Side-chain substitutions in a minibinder for a Sulfolobaceae dehydrogenase

The target was a dehydrogenase from Sulfolobaceae, or possibly one domain of it: MAGQIDVVQIARLSERERESTMRSLFQQLLALNDDQKLSTLKGLVKEMGEKANDEEYINLCKTNMKLASTLSDDMLKVFLKIRLQASAELPKNIHDRDMNMINRALALVEPSIREKIQRNMPS

The starting design was a 79-residue minibinder: SLETELFLLSFHIQFSQSFINIYKAERAELRRRIADGDDDDGLEDKLRETERKLRRMRRRKRIHQREYRRVKREYDRSQ

Co-folded model of the target and the binder:
């Protein structure tokens, strides 16, 4: 799944089409067990870090945050834990960029989205 | 691994700082509107809530910074 996804192509869609495409992929991701989720997210983060420019990366992050915010609090906590672990397991240059992109996207999403992410962020 | 732990703590420090910056900007705008005599009845309540959020994020940042220093010392000893 993750190796078959072209993140740059998705990032270049209109916002409406990007959200629709990512919603479908997000639902498939949620059906995976935690080890599979981790493996899939590592592949996606690696591809974003290697192939996306900053605008594309930030747009993907914003859409993903909107979709993740639709989860229950419990599901969001689990997703965020796995998402951060995926980034942490990648090489330093990739996870440092990922951290920067996430924090820039948080400033751009609707307040309700970033507040839900904040209260569910594992620590 | 200690390297993974340091990355995650570094993320949480920066995440808290991002929200500190967001809430400081909100506080400044609310203070400006109150000083300008804006008669929106909810401004003072919004300001108090924003200040509460700011204090909470500053506390969280300090907690993660202390834990980062503890783990960093442990990591440096293991080198």
């Amino acid at each position: 799944m993750a190796g078959q996804i072209d993140v740059v192509q998705i990032a270049r869609l209109s916002e409406r089409e990007r959200e629709s495409t990512m919603r479908s992929l997000f639902q498939q991701l949620l059906a995976l067990n935690d080890d599979q989720k981790l493996s899939t997210l590592k592949g996606l983060v690696k591809e974003m870090g290697e192939k996306a420019n900053d605008e594309e990366y930030i747009n993907l992050c914003k859409t993903n945050m909107k979709l993740a915010s639709t989860l229950s609090d419990d599901m969001l906590k689990v997703f965020l834990k796995i998402r951060l672990q995926a980034s942490a397991e990648l090489p330093k240059n990739i996870h440092d960029r990922d951290m920067n992109m996430i924090n820039r996207a948080l400033a751009l999403v609707e307040p309700s989205i970033r507040e839900k992410i904040q209260r569910n962020m594992p620590s | 691994s200690l390297e993974t732990e340091l990355f995650l703590l570094s993320f949480h420090i920066q995440f808290s700082q991002s929200f500190i910056n967001i809430y400081k900007a909100e506080r400044a705008e609310l203070r400006r509107r109150i000083a300008d005599g804006d008669d929106d009845d909810g401004l003072e309540d919004k300001l108090r809530e924003t200040e509460r959020k700011l204090r909470r994020m500053r506390r969280r940042k300090r907690i993660h910074q202390r834990e980062y220093r503890r783990v960093k010392r442990e990591y440096d000893r293991s080198q």

All structures and binding effects described here were computed, and none was measured.

The site was mostly helical, with hydrophobic residues such as Leu84, Met99, Ile102, Leu106 and Met121 lying among polar ones such as His95, Asn103 and Gln118. The binder laid its first helix along this surface, while its second helix approached the target's C-terminal end. Throughout, residues numbered 84 or higher belong to the target, and lower numbers to the binder. Each variant was built on the running best, initially the starting design, and compared with it.

The first variant changed phenylalanine 19, which rested against the target's Arg114 and Gln118, to histidine. Computed binding fell sharply, and the model could not place the binder with confidence. Histidine is smaller and more polar, and probably covered the carbon stems of those long side chains less well.

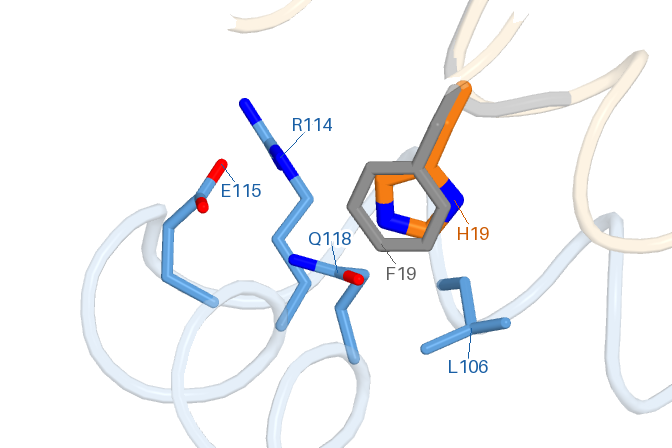
Phenylalanine 19 (gray) to histidine (orange), with the target's Leu106, Arg114, Glu115 and Gln118 in blue. Only one of the repeated predictions is pictured each time, with dashes for its possible hydrogen bonds; the text counts only contacts that most of the models share.

Next, phenylalanine 15 went to proline and arginine 60 to lysine. Phe15 lay against Leu106, Ile117, Gln118 and Met121, and Arg60, on the second helix, hydrogen-bonded to Gln118. The pair was predicted to be highly deleterious, and no reliable complex emerged. Proline lacks the backbone NH that helical hydrogen bonding needs, making it the likelier cause, though its effect was not isolated.

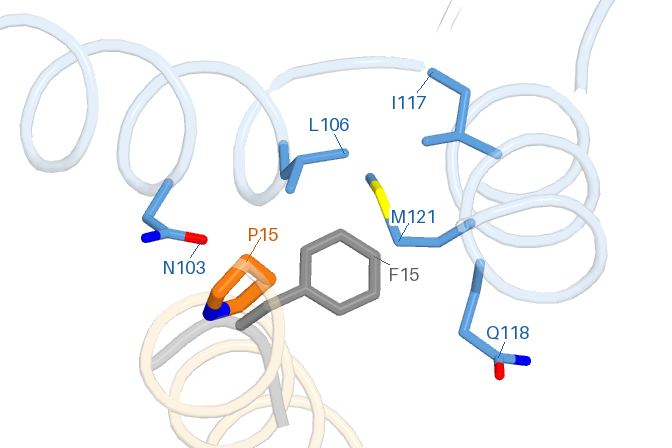
Phenylalanine 15 to proline, near the target's Leu106, Ile117, Gln118 and Met121.

Another variant combined histidine 12 to tryptophan with histidine 64 to asparagine. His12 touched Met121 and hydrogen-bonded to the backbone of Pro122, while His64 only grazed Ser123. By the model, this design was far less likely to bind, and its position on the target was uncertain. The bulky tryptophan may have been hard to accommodate, but either substitution could have contributed.

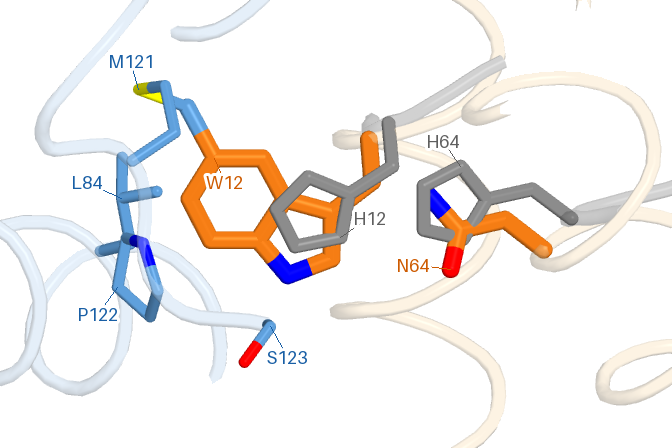
Histidine 12 to tryptophan and histidine 64 to asparagine, with the target's Leu84, Met121, Pro122 and Ser123.

Serine 10, in marginal contact with Met99, was changed to glutamate. This was predicted to strengthen binding greatly, and the variant became the running best. Glu10 packed against Met99 but also sat near the negatively charged Asp96. Its longer side chain and greater preference for helices may have outweighed that repulsion, although the contacts alone did not explain so large a gain.

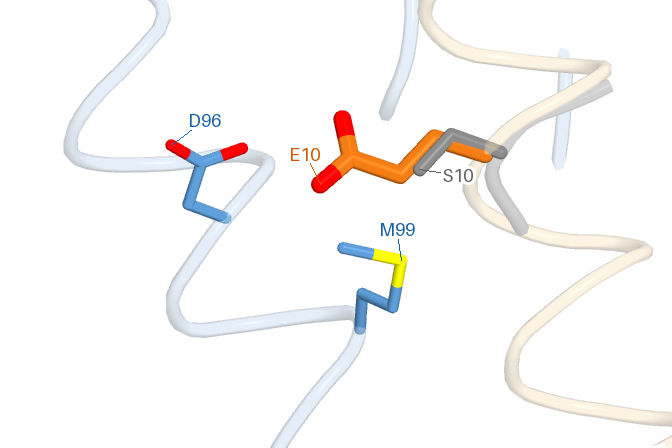
Serine 10 to glutamate, beside the target's Asp96 and Met99.

On the second helix, isoleucine 63, which had no lasting contact with the target, became arginine. Computed binding went up, and Arg63 was carried forward. It hydrogen-bonded to the backbone of Ser123, suggesting that a long hydrogen-bond donor could reach the end of the target chain where isoleucine could not. Meanwhile, Arg60 replaced His12 in bonding to the Pro122 backbone, and Phe19 gained contact with Leu106.

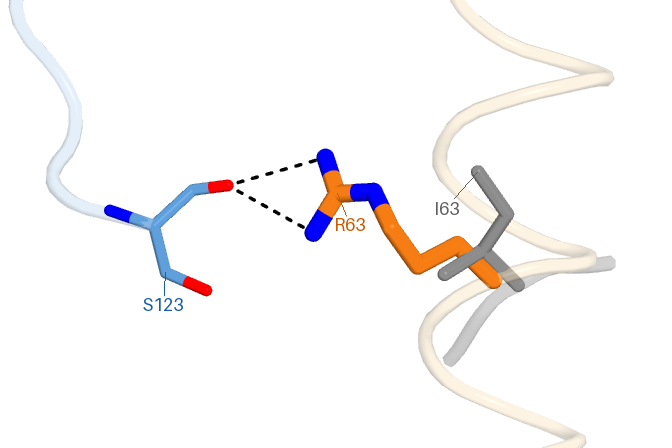
Isoleucine 63 to arginine, with the target's Ser123.

Arginine 60, now bonded to the Pro122 backbone, was then changed to valine. The substitution was predicted to weaken binding and was dropped. Val60 made no consistent contact, and Phe19 came away from Leu106. A short, nonpolar side chain cannot supply that hydrogen bond, which plausibly accounted for the loss.

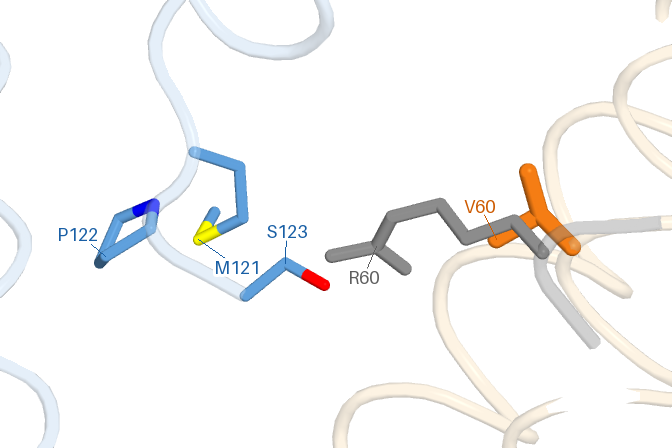
Arginine 60 to valine, near the target's Met121, Pro122 and Ser123.

The next variant changed phenylalanine 11 to tryptophan and glutamine 14 to methionine. Phe11 sat among Leu84, Met99, Ile102 and Met121, and Gln14 touched Met99. Together they were predicted to be neutral, so the running best stood. Trp11 gave up Met121 but reached Asp98 and hydrogen-bonded to Ser87 and His95, while Met14 touched Met99 and Asn103. Neighboring binder residues both gained and lost contacts, so the changes may have offset one another.

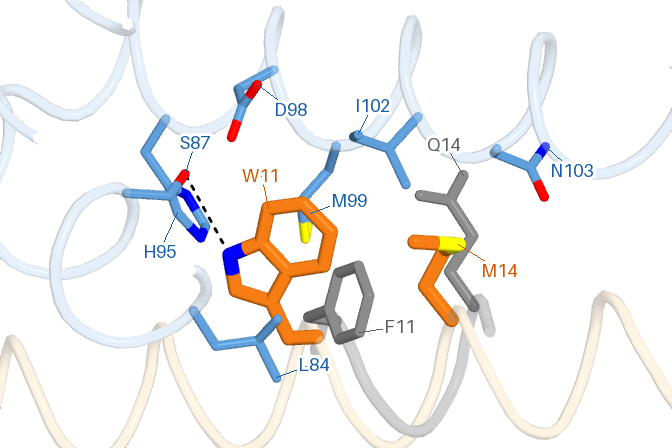
Phenylalanine 11 to tryptophan and glutamine 14 to methionine, among the target's Leu84, Ser87, His95, Asp98, Met99, Ile102 and Asn103.

Histidine 64, which hydrogen-bonded to Ser123 in the running best, was changed to threonine. The model rated this variant less likely to bind, and His64 stayed. Thr64 made no stable contact, probably because it was too short to reach Ser123. The bond to the Pro122 backbone also passed from Arg60 back to His12.

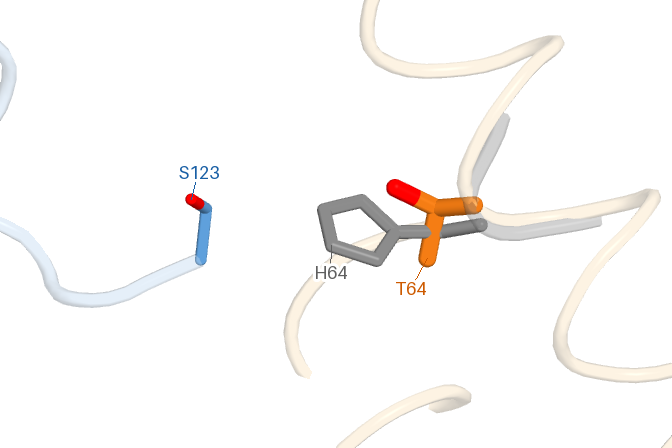
Histidine 64 to threonine, with the target's Ser123.

Back on the first helix, phenylalanine 15, still against Leu106, Ile117, Gln118 and Met121, became histidine. Computed binding was about the same, and the substitution was not kept. His15 held on to Met121 alone, while farther along the helix Thr4 met Ala88 and Phe7 met Lys92. The broad reach of Phe15 was apparently dispensable, perhaps because the helix could settle differently.

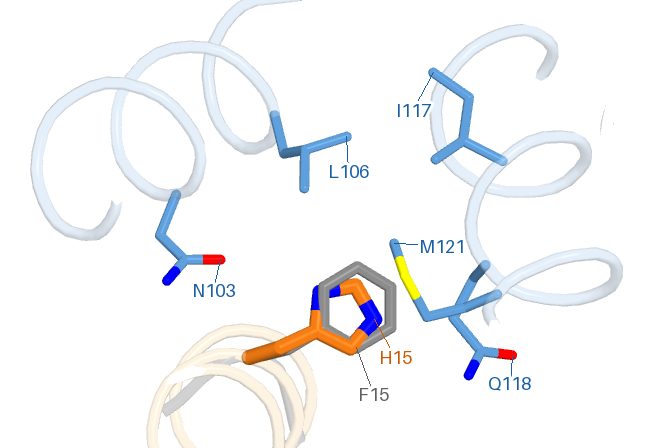
Phenylalanine 15 to histidine, with the target's Leu106, Ile117, Gln118 and Met121.

Isoleucine 22, which leaned on Arg114, was changed to glutamine. This was predicted to weaken binding severely, leaving no trustworthy bound arrangement to inspect. As at position 19, a more polar residue had replaced a hydrophobic one beside Arg114, suggesting that this end of the site favored nonpolar cover despite the arginine's charge.

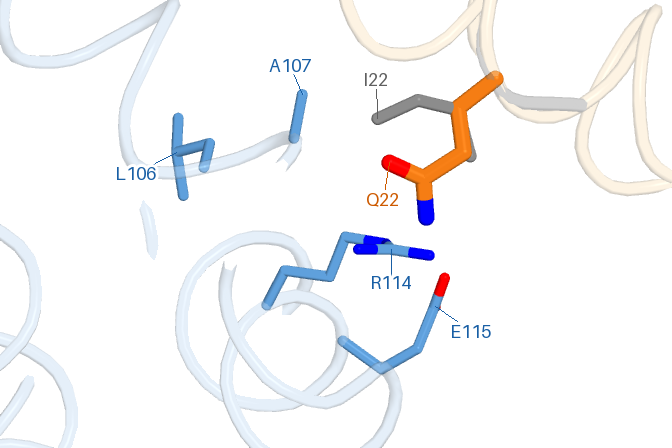
Isoleucine 22 to glutamine, near the target's Leu106, Ala107, Arg114 and Glu115.

Phenylalanine 15 to leucine was then paired with lysine 53 to isoleucine. Phe15 spanned the patch between Leu106 and Met121, and Lys53, on the second helix, formed a salt bridge with Glu115. The combination was predicted to be beneficial and became the running best. Leu15 packed against Leu84 and Met121, Ile53 lay on Gln118, and Thr4 gained Ala88 and Glu89, while Phe11 and His12 lost Met121. The rearranged packing may have more than repaid the lost salt bridge, but neither substitution could be credited alone.

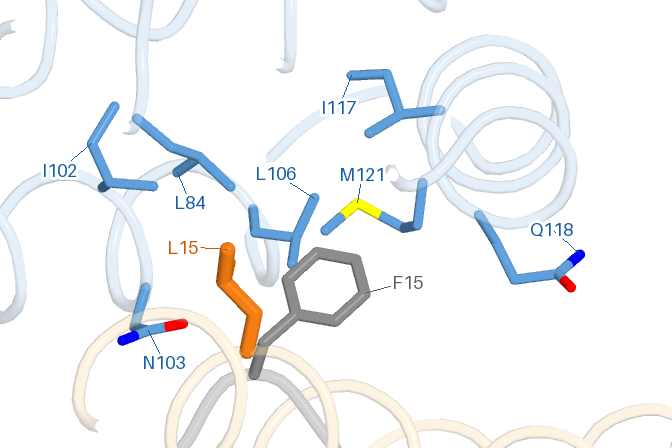
Phenylalanine 15 to leucine, among the target's Leu84, Leu106, Ile117, Gln118 and Met121.

Near the binder's N-terminus, threonine 4 went to valine and phenylalanine 7 to glycine. Thr4 touched Ala88 and Glu89, while Phe7 lay against Ala88, Lys92 and His95 and hydrogen-bonded to His95 through its own backbone. Computed binding hardly moved, and neither substitution was retained. Val4 kept threonine's contacts, and Gly7 kept only the backbone bond. A new salt bridge from Glu10 to Lys92 and a hydrogen bond from Gln14 to Asn103 may have helped make up for the ring.

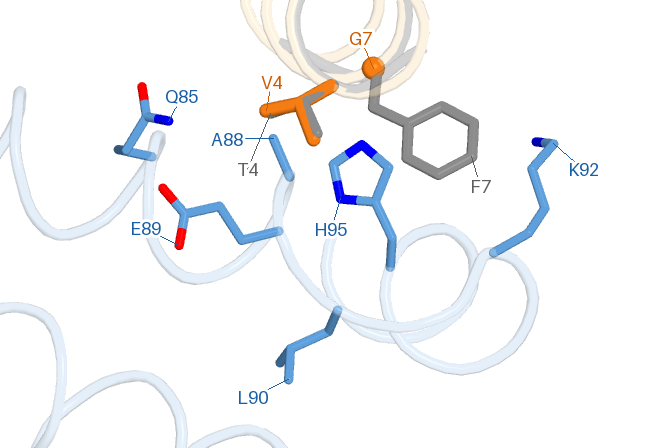
Threonine 4 to valine and phenylalanine 7 to glycine, with the target's Ala88, Glu89, Lys92 and His95.

Another variant changed leucine 15 to alanine and arginine 63 to methionine. Leu15 contacted Leu84 and Met121, whereas Arg63 by now only brushed Ser123. The design was much less likely to bind, by the model, which found no convincing placement for it. Alanine may have left a gap that phenylalanine, histidine and leucine were large enough to fill, though losing the arginine could also have mattered.

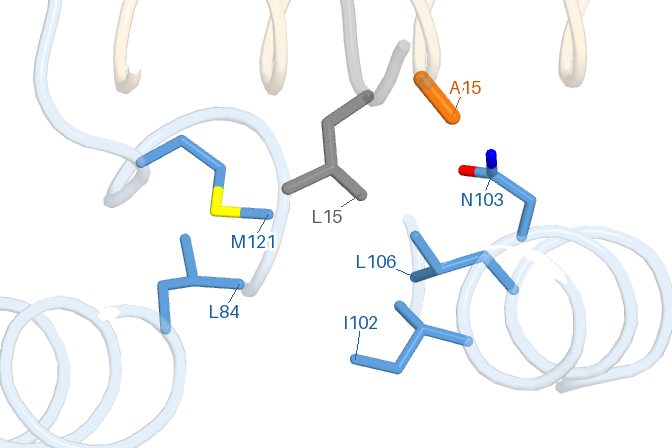
Leucine 15 to alanine, near the target's Leu84, Ile102, Leu106 and Met121.

Phenylalanine 7 to leucine came with glutamine 14 to serine. Phe7 covered Ala88, Lys92 and His95, and Gln14 rested on Met99. The predicted effect was neutral, leaving the running best unchanged. Leu7 reproduced the ring's contacts, and Ser14 kept Met99 while hydrogen-bonding to Asn103, so smaller side chains seemed adequate at both positions.

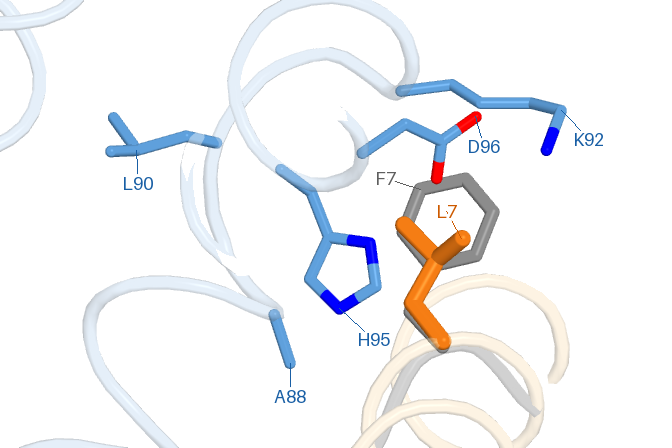
Phenylalanine 7 to leucine, beside the target's Ala88, Lys92 and His95.

Phenylalanine 7 was also changed to glycine on its own, removing the ring from Ala88, Lys92 and His95. Computed binding stayed roughly level, and Phe7 remained in the running best. In the variant, the backbone bond to His95 survived and Gln14 gained a hydrogen bond to Asn103. The ring appeared to add little overall, despite its contacts.

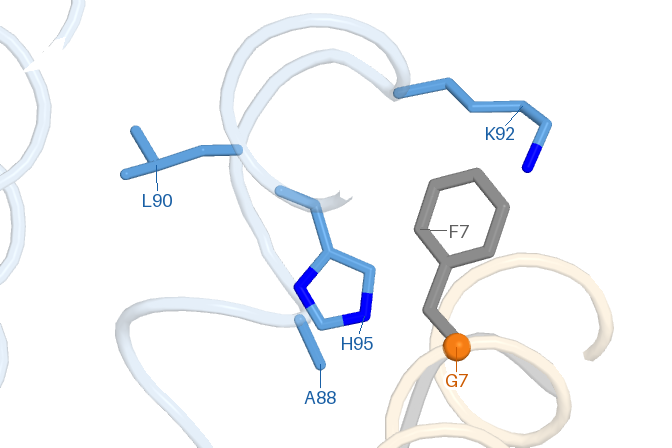
Phenylalanine 7 to glycine, with the target's Ala88, Leu90, Lys92 and His95.

One helical turn along, phenylalanine 11, now surrounded by Leu84, Ser87, His95, Met99 and Ile102, became lysine. The substitution was predicted to be strongly deleterious. Lys11 hydrogen-bonded to Ser87 and His95 and formed a salt bridge with Asp98, but no longer touched Leu84 or Ile102. Glu10 also lost Met99, and Ser18 lost its bond to Asn103. The new polar contacts probably could not pay for burying a charge and abandoning hydrophobic packing that both phenylalanine and tryptophan provided.

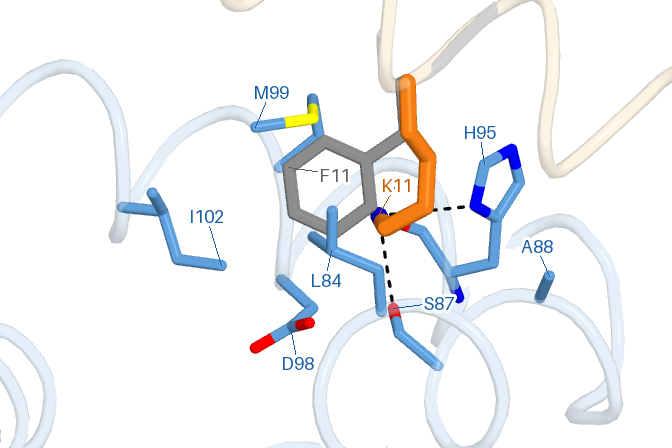
Phenylalanine 11 to lysine, among the target's Leu84, Ser87, His95, Asp98, Met99 and Ile102.

Phenylalanine 7 to serine was combined with serine 18 to glutamine. Phe7 sat on Ala88, Lys92 and His95, and Ser18 touched and hydrogen-bonded to Asn103. The model found this variant about as likely to bind, and it was not adopted. Ser7 kept Ala88 and His95, while Gln18 stayed against Asn103 and bonded to its backbone. Position 7 again looked tolerant, and either polar side chain seemed to serve at 18.

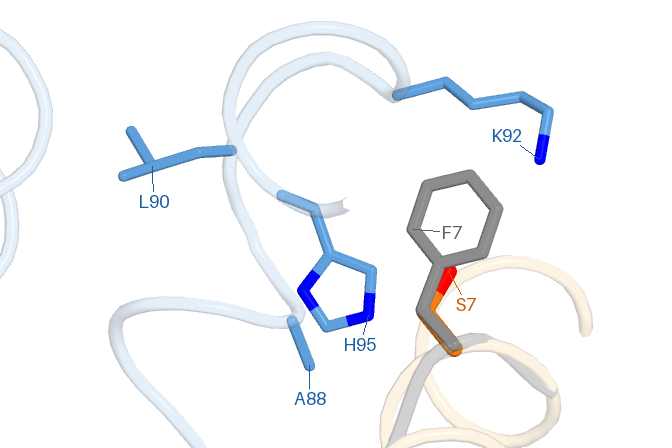
Phenylalanine 7 to serine, near the target's Ala88, Leu90, Lys92 and His95.

The best design overall had this sequence: SLETELFLLEFHIQLSQSFINIYKAERAELRRRIADGDDDDGLEDKLRETERILRRMRRRKRRHQREYRRVKREYDRSQ

It carried serine 10 to glutamate, phenylalanine 15 to leucine, lysine 53 to isoleucine and isoleucine 63 to arginine. It was predicted to bind far better than the starting design, and its interface was modelled with confidence.

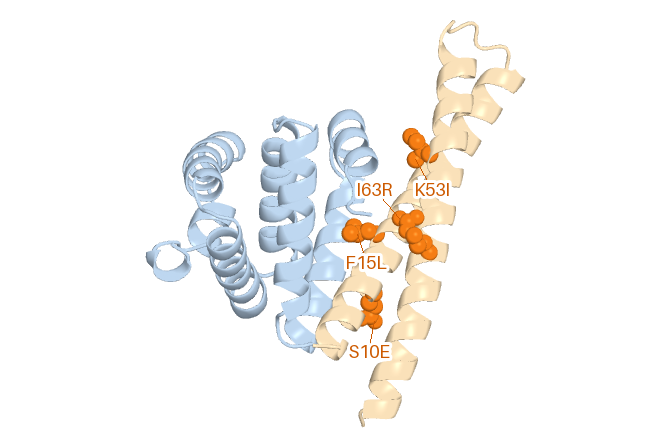
The final complex, with the target in pale blue, the binder in pale orange and the side chains that differ from the start as orange spheres.

For this target, the predictions favored a hydrophobic stripe along the binder's first helix. That meant an aromatic ring at 11 against Leu84, Met99 and Ile102, phenylalanine at 19 and isoleucine at 22 against Leu106 and Arg114, and a medium or large side chain at 15 beside Met121, with leucine doing best when paired with isoleucine at 53. They strongly preferred glutamate to serine at 10. On the second helix, they favored side chains able to reach and hydrogen-bond to Pro122 and Ser123: arginine at 60 and 63, and histidine at 64. Position 7 was permissive, and 4, 14 and 18 tolerated the substitutions tried in pairs.

The predictions argued against lysine at 11, polar replacements at 19 and 22, short side chains at 60 and 64, and probably proline or alanine at 15. Along the stripe, they favored preserving hydrophobic packing over trading it for hydrogen bonds or a salt bridge.